Designing a minibinder against the ParE toxin

The target was the ParE toxin of the parDE type II toxin-antitoxin system from Bacteroidota.

Target sequence: MKSYKIKIKDEALVDILNITDWYNERVPNLGLKFQKNTRLQINTLKHNAYSFAIRYKDVRCTLVKKFPFLIHYIIDEDNKVVNVYAIIHTSRNPKIWERKTKK

Starting binder sequence: MTPEEQLEILKRKLLPILRKMVARFIKERDRRLGIPNPGGKLSEEDQRRVAEILENRRETITEWYYEYMAD

The two are predicted to dock like this:
Amino acid sequence: MKSYKIKIKDEALVDILNITDWYNERVPNLGLKFQKNTRLQINTLKHNAYSFAIRYKDVRCTLVKKFPFLIHYIIDEDNKVVNVYAIIHTSRNPKIWERKTKK
Amino acid sequence: MTPEEQLEILKRKLLPILRKMVARFIKERDRRLGIPNPGGKLSEEDQRRVAEILENRRETITEWYYEYMAD
């Protein structure tokens, strides 16, 4: 069974921090739940990254459970790495995402 | 390089990204509220606040750094 290393981009970390703060400002500790669910879903990609369809270019998306946010990632098969590029609300325009996935 | 030095480098990389995001949030908030803010620029106080946000988030940044970003 193949396992992938997970890496996240600086911009994806900023996404996580901002969404966390947004939820915590509205409901105590809700942002912490968002972080937990995001980490859990990201970690599943070590084993199930191919289970989610490509949405644009080479980018795949998987949902943060119970939150309206998609994890955007690319599989680097040569290095056995899943690169997480962004965490984005499900209602946002996909064209915005093409600019974030450049090298 | 020590883990603390690597984390400080990460904070330096994140600071300009956070400044841009905070500027966008302030510009959008002011637009919604009808507050005049020509240019949407961050004051010196807001810039210090961004640095404080990074310091206040240190534990979270450290956890994610070691789990997903450090080699």

All structures and binding outcomes described here were computed, and none was measured.

The first variant made the swaps R49Y, R57W and D71N. In the binder's second helix, R49 had no lasting contact, while R57 lay against target L17 and formed a salt bridge with target D21. Binder D71, in the tail, paired with target K7. The result was a stronger predicted binder, which became the best design so far. W57 kept the L17 contact, N71 hydrogen-bonded to K7, Y49 stayed free, and binder F25 reached target E25. A less polar side chain may have suited the surface around L17, though no swap was tested alone.

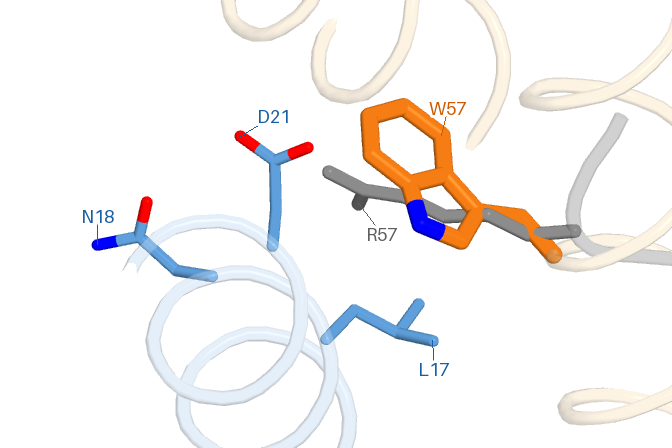
R57W beside target L17, N18 and D21, with the old side chain gray, the new one orange and target residues blue. Here and below, any dashes link polar atoms that lie close in one sampled model; the text follows the consensus of the predictions, so the two can differ.

Next came L10T, E67Q and A70R. Binder L10 grazed target D10 and L13, binder E67 formed a salt bridge with target R39, and A70 had no regular partner. Computed against the best design so far, the outcome was strongly negative for binding. The variant could not be placed reliably on the target. Removing a negative charge near R39 while adding a positive one was a plausible cause.

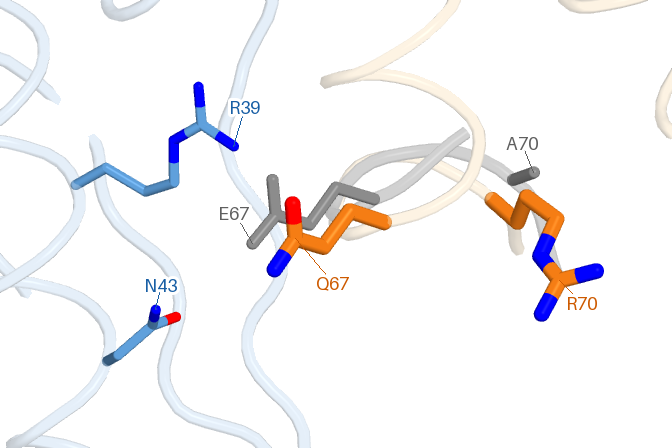
E67Q and A70R with target R39 and N43.

L14Q, W57V and W64M changed three hydrophobic residues. L14 brushed target L13 and V14, W57 rested on target L17, and W64 sat among target I8, L13, I16, R39 and I42. With these swaps, engagement was predicted to be severely impaired, and no dependable complex emerged. Methionine may have filled the broad tryptophan site poorly, although the other swaps could also have contributed.

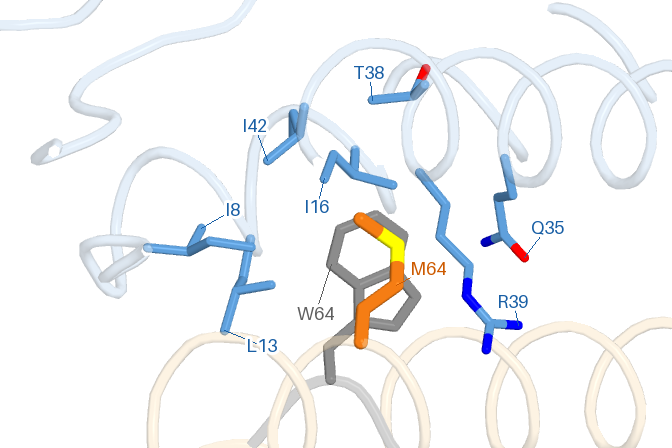
W64M among target I8, L13, I16, R39 and I42.

Another variant combined F25G, I53V and A70P. F25, in the binder's first helix, touched target E25, whereas I53 and A70 made no consistent contact. Predicted binding deteriorated, and the variant was dropped. G25 lost the E25 contact, V53 grazed target D21, and the P70 backbone hydrogen-bonded to target K5. Binder L18, Y49 and M69 gained contacts with target V14, D21 and L13, respectively, so the contacts did not readily explain the decline.

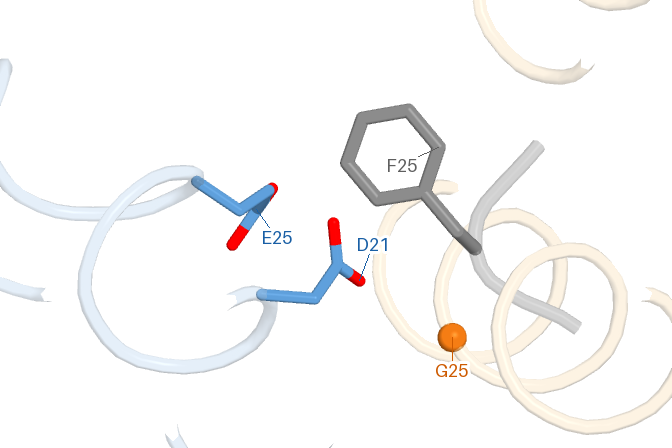
F25G near target D21 and E25.

L18P, I61N and E67Y involved both helices. L18 lightly touched target L17, I61 lay against target L13 and L17, and E67 paired with target R39. The modelled binder ended up far weaker, with no trustworthy binding position. Each swap offered a possible reason: proline disrupts helices, asparagine matches leucines poorly, and tyrosine cannot preserve a salt bridge.

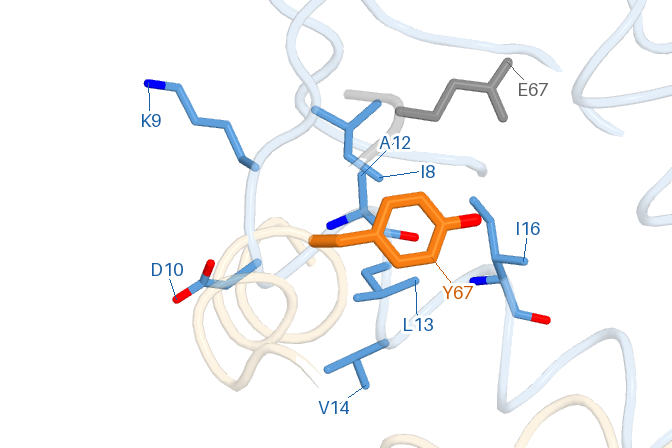
E67Y with the variant laid onto the earlier design's pose, showing target I8, D10, L13 and I16.

E67Y was then paired with Y68M. Next to the salt bridge made by E67, binder Y68 nestled against target I6, I8 and I42, hydrogen-bonded to target N43, and made a backbone-to-backbone hydrogen bond with I8. The computed outcome was sharply negative, and the complex was uncertain. The swaps probably cost both the charge pair and a ring that combined packing with hydrogen bonding.

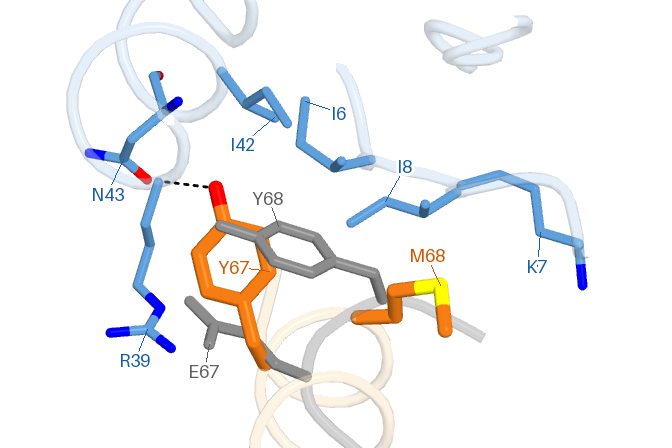
Y68M and E67Y with target I6, I8, R39, I42 and N43.

In the first helix, K13P and I17Y replaced a lysine paired with target D10 and an isoleucine resting on target V14. Engagement was expected to be greatly impaired, and the model found no convincing arrangement. Proline removed the charge and may have distorted the helix, while tyrosine may have been too bulky beside V14.

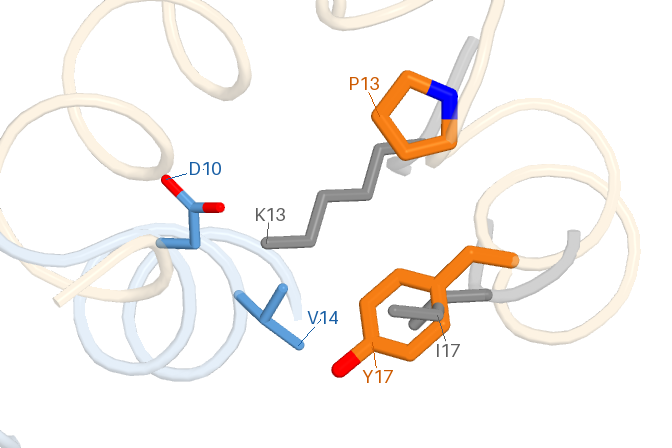
I17Y and K13P with the variant laid onto the earlier design's pose, showing target D10 and V14.

F25L, T60D and A70L followed. F25 contacted target E25, T60 lay on target L17, and A70 was unengaged. Relative to the best design so far, predicted binding deteriorated steeply. The new contacts could not be assigned with confidence, but a charged aspartate against hydrophobic L17 was one likely liability.

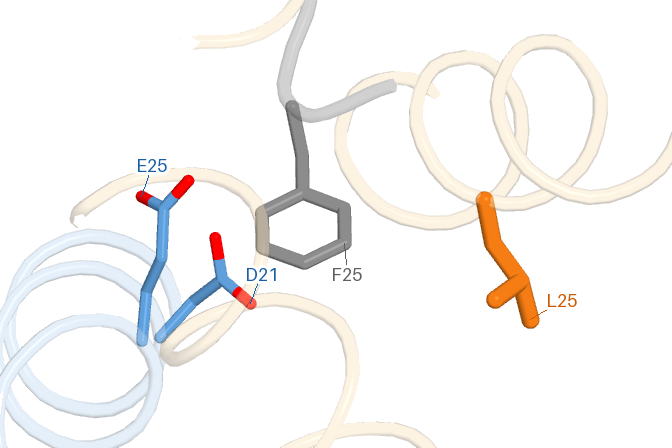
F25L with the variant laid onto the earlier design's pose, showing target D21 and E25.

M21L and F25G changed first-helix residues that touched target N18 and E25, respectively. They gave a stronger predicted binder, and both were carried forward. L21 stayed against N18, while G25 had no stable contact. Binder L14, L18 and R29 gained packing against target D10, V14 and E25, respectively, and binder M69 left target I8. The helix may have settled differently against the target. Since F25G had also appeared in a losing variant, the accompanying swaps evidently mattered.

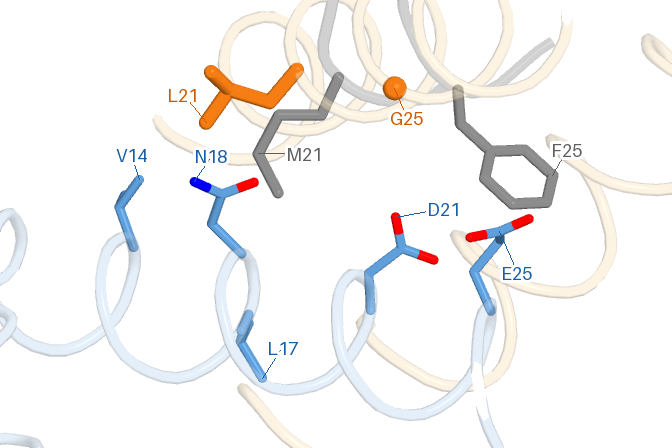
M21L and F25G along target V14, L17, N18, D21 and E25.

M69R alone replaced a methionine at the end of the second helix that leaned on target D10. The computed effect on binding was strongly negative, leaving no well-defined complex. Arginine might have seemed a natural partner for aspartate, and the contacts did not explain the loss.

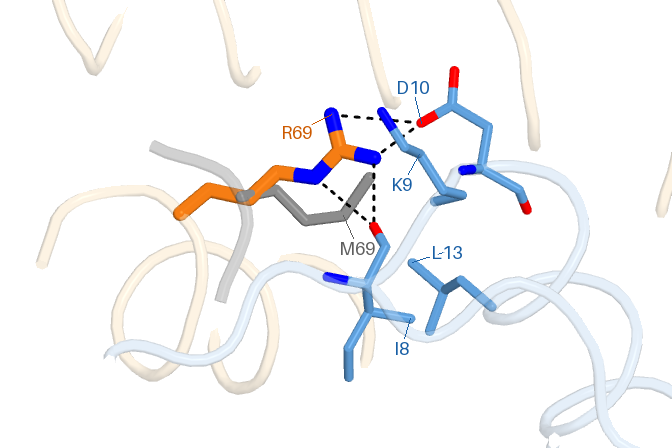
M69R near target I8, K9, D10 and L13.

V22F, R32V and A70W came together. V22 skimmed target D21, R32 paired with target E25 while close to the like charge of target R26, and A70 grazed target K5. Predicted engagement was badly impaired, and the binder's placement was unresolved. The large rings may have crowded the interface, with the loss of a salt bridge adding to the cost.

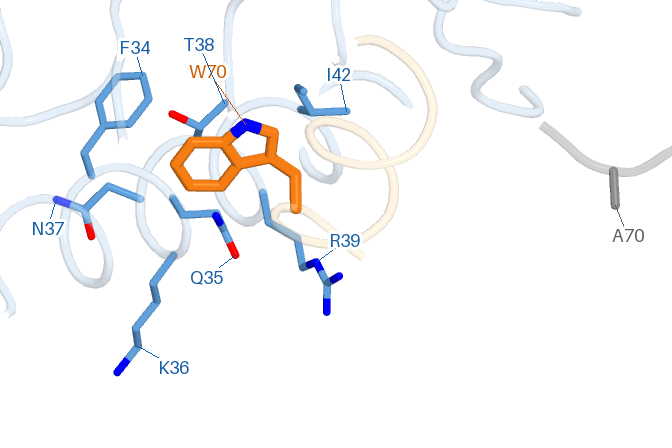
A70W with the variant laid onto the earlier design's pose, showing target Q35, T38, R39 and I42.

Y68L and N71Y altered the binder's C-terminal end. Y68 still contacted target I6, I8, I42 and N43, and N71 now made a backbone hydrogen bond to target K5. Modelled binding deteriorated greatly, with no credible docking. Both variants lacking Y68 had fared badly, suggesting that its ring and hydroxyl mattered, although neither changed it in isolation.

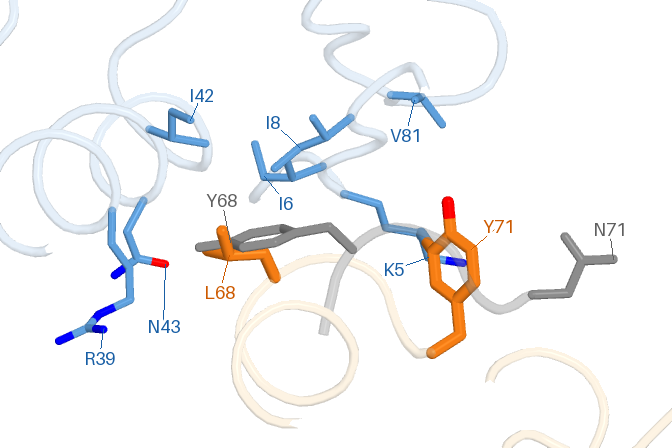
Y68L and N71Y with target K5, I6, I8, I42 and N43.

I9A, G25H and E45A replaced three helical binder residues with no persistent target contact. The binder ended up stronger in the prediction and became the best design so far. H25 hydrogen-bonded to target N18 and D21 and packed against both and target W22. Neither alanine engaged the target, and binder L14 lost its packing with target D10. Histidine, a ring that can also form hydrogen bonds, suited this partly polar patch, but its contribution was not separated from that of the alanines.

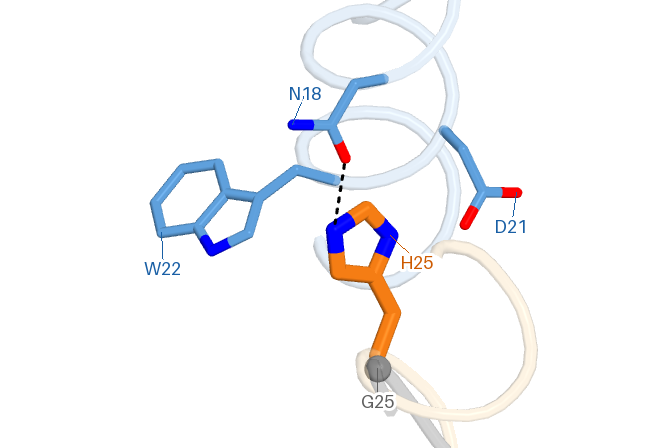
G25H beside target N18, D21 and W22.

W64L replaced the tryptophan lying against target I8, L13, I16 and R39. Computed against the best design so far, the outcome was heavily negative, and no reliable bound structure remained. This single swap isolated the importance of W64. Leucine was probably too small to span a site formed by a target strand and neighboring helices.

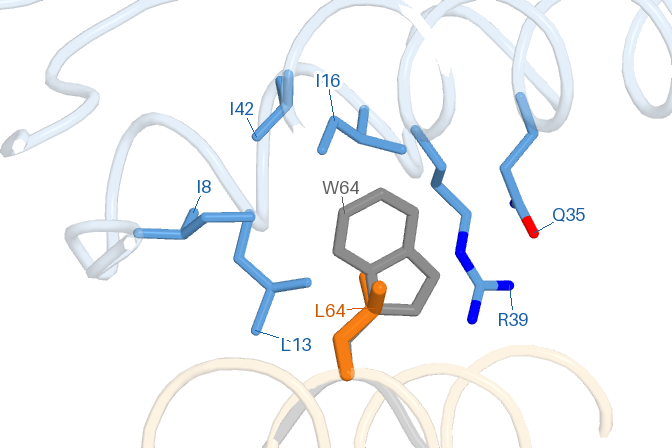
W64L among target I8, L13, I16, R39 and I42.

E67A and N71M changed the salt-bridge partner of target R39 and a tail residue that now only brushed target K5 and K7. Engagement was predicted to be severely impaired. A67 made no lasting contact and binder Y68 slipped off target I42, while M71 touched the lysines as lightly as before. This pointed to the lost salt bridge, in keeping with the other variants at position 67, all of which also carried additional swaps.

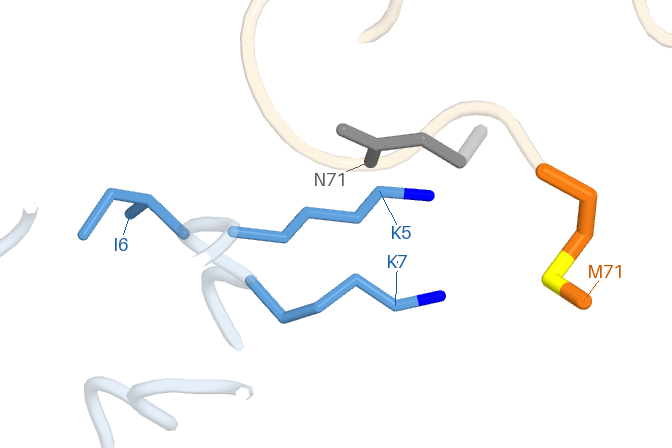
N71M beside target K5, I6 and K7.

W57M exchanged the tryptophan resting on target L17 and D21. Predicted binding improved, and the swap was kept. M57 retained both contacts. Binder Y49 now packed against and hydrogen-bonded to target E25, while binder R29 and R32 lost their contacts with it. The slimmer, flexible methionine may have covered L17 while letting the second helix adjust.

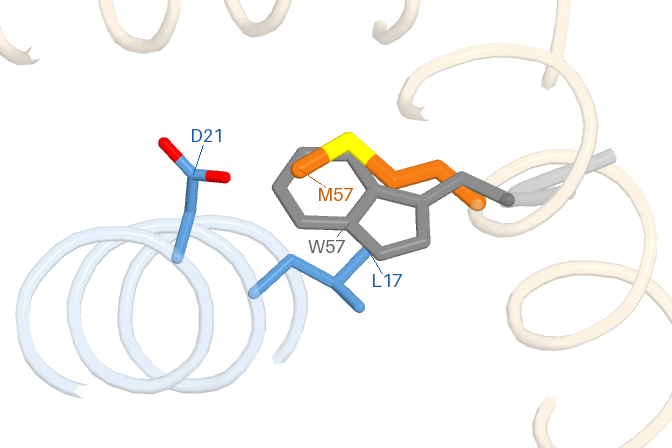
W57M against target L17 and D21.

That variant was the best overall and was predicted to bind far better than the start, with a confidently modelled interface. Relative to the starting binder, it carried I9A, M21L, F25H, E45A, R49Y, R57M and D71N.

Final binder sequence: MTPEEQLEALKRKLLPILRKLVARHIKERDRRLGIPNPGGKLSEADQRYVAEILENMRETITEWYYEYMAN

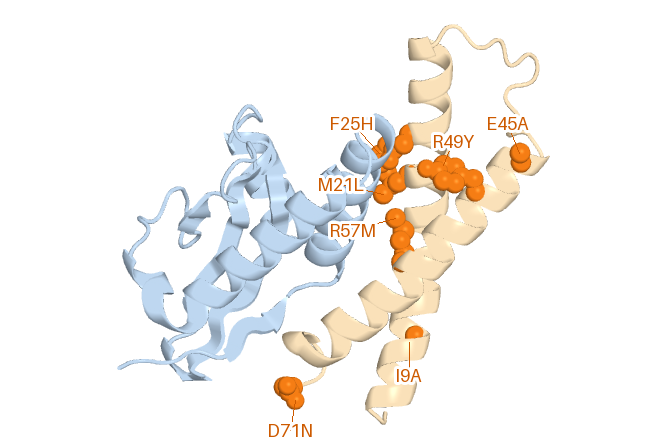
The final complex, with the target pale blue, the binder pale orange and side chains that differ from the start as orange spheres.

The predictions favored a binder anchored by large aromatic residues on its second helix: W64 against target I8, L13, I16, R39 and I42, and Y68 against target I6, I8, I42 and N43. Beside them, acidic E63 and E67 paired with target R39. Target L17 appeared best served by uncharged neighbors, namely binder L18, M57, T60 and I61, with methionine preferred to tryptophan at 57. Along the same target helix, the best design offered K13 to target D10, leucines to target V14 and N18, H25 to target N18, D21 and W22, and Y49 to target E25.

The clearest changes to avoid, each predicted from a single swap, were shrinking W64 to leucine and replacing M69 with arginine. With less certainty, because the swaps came in groups, the predictions also disfavored losing the charge of E67 or the ring of Y68, putting proline in the first helix, placing aspartate or asparagine against target L17, and adding bulk at binder position 70.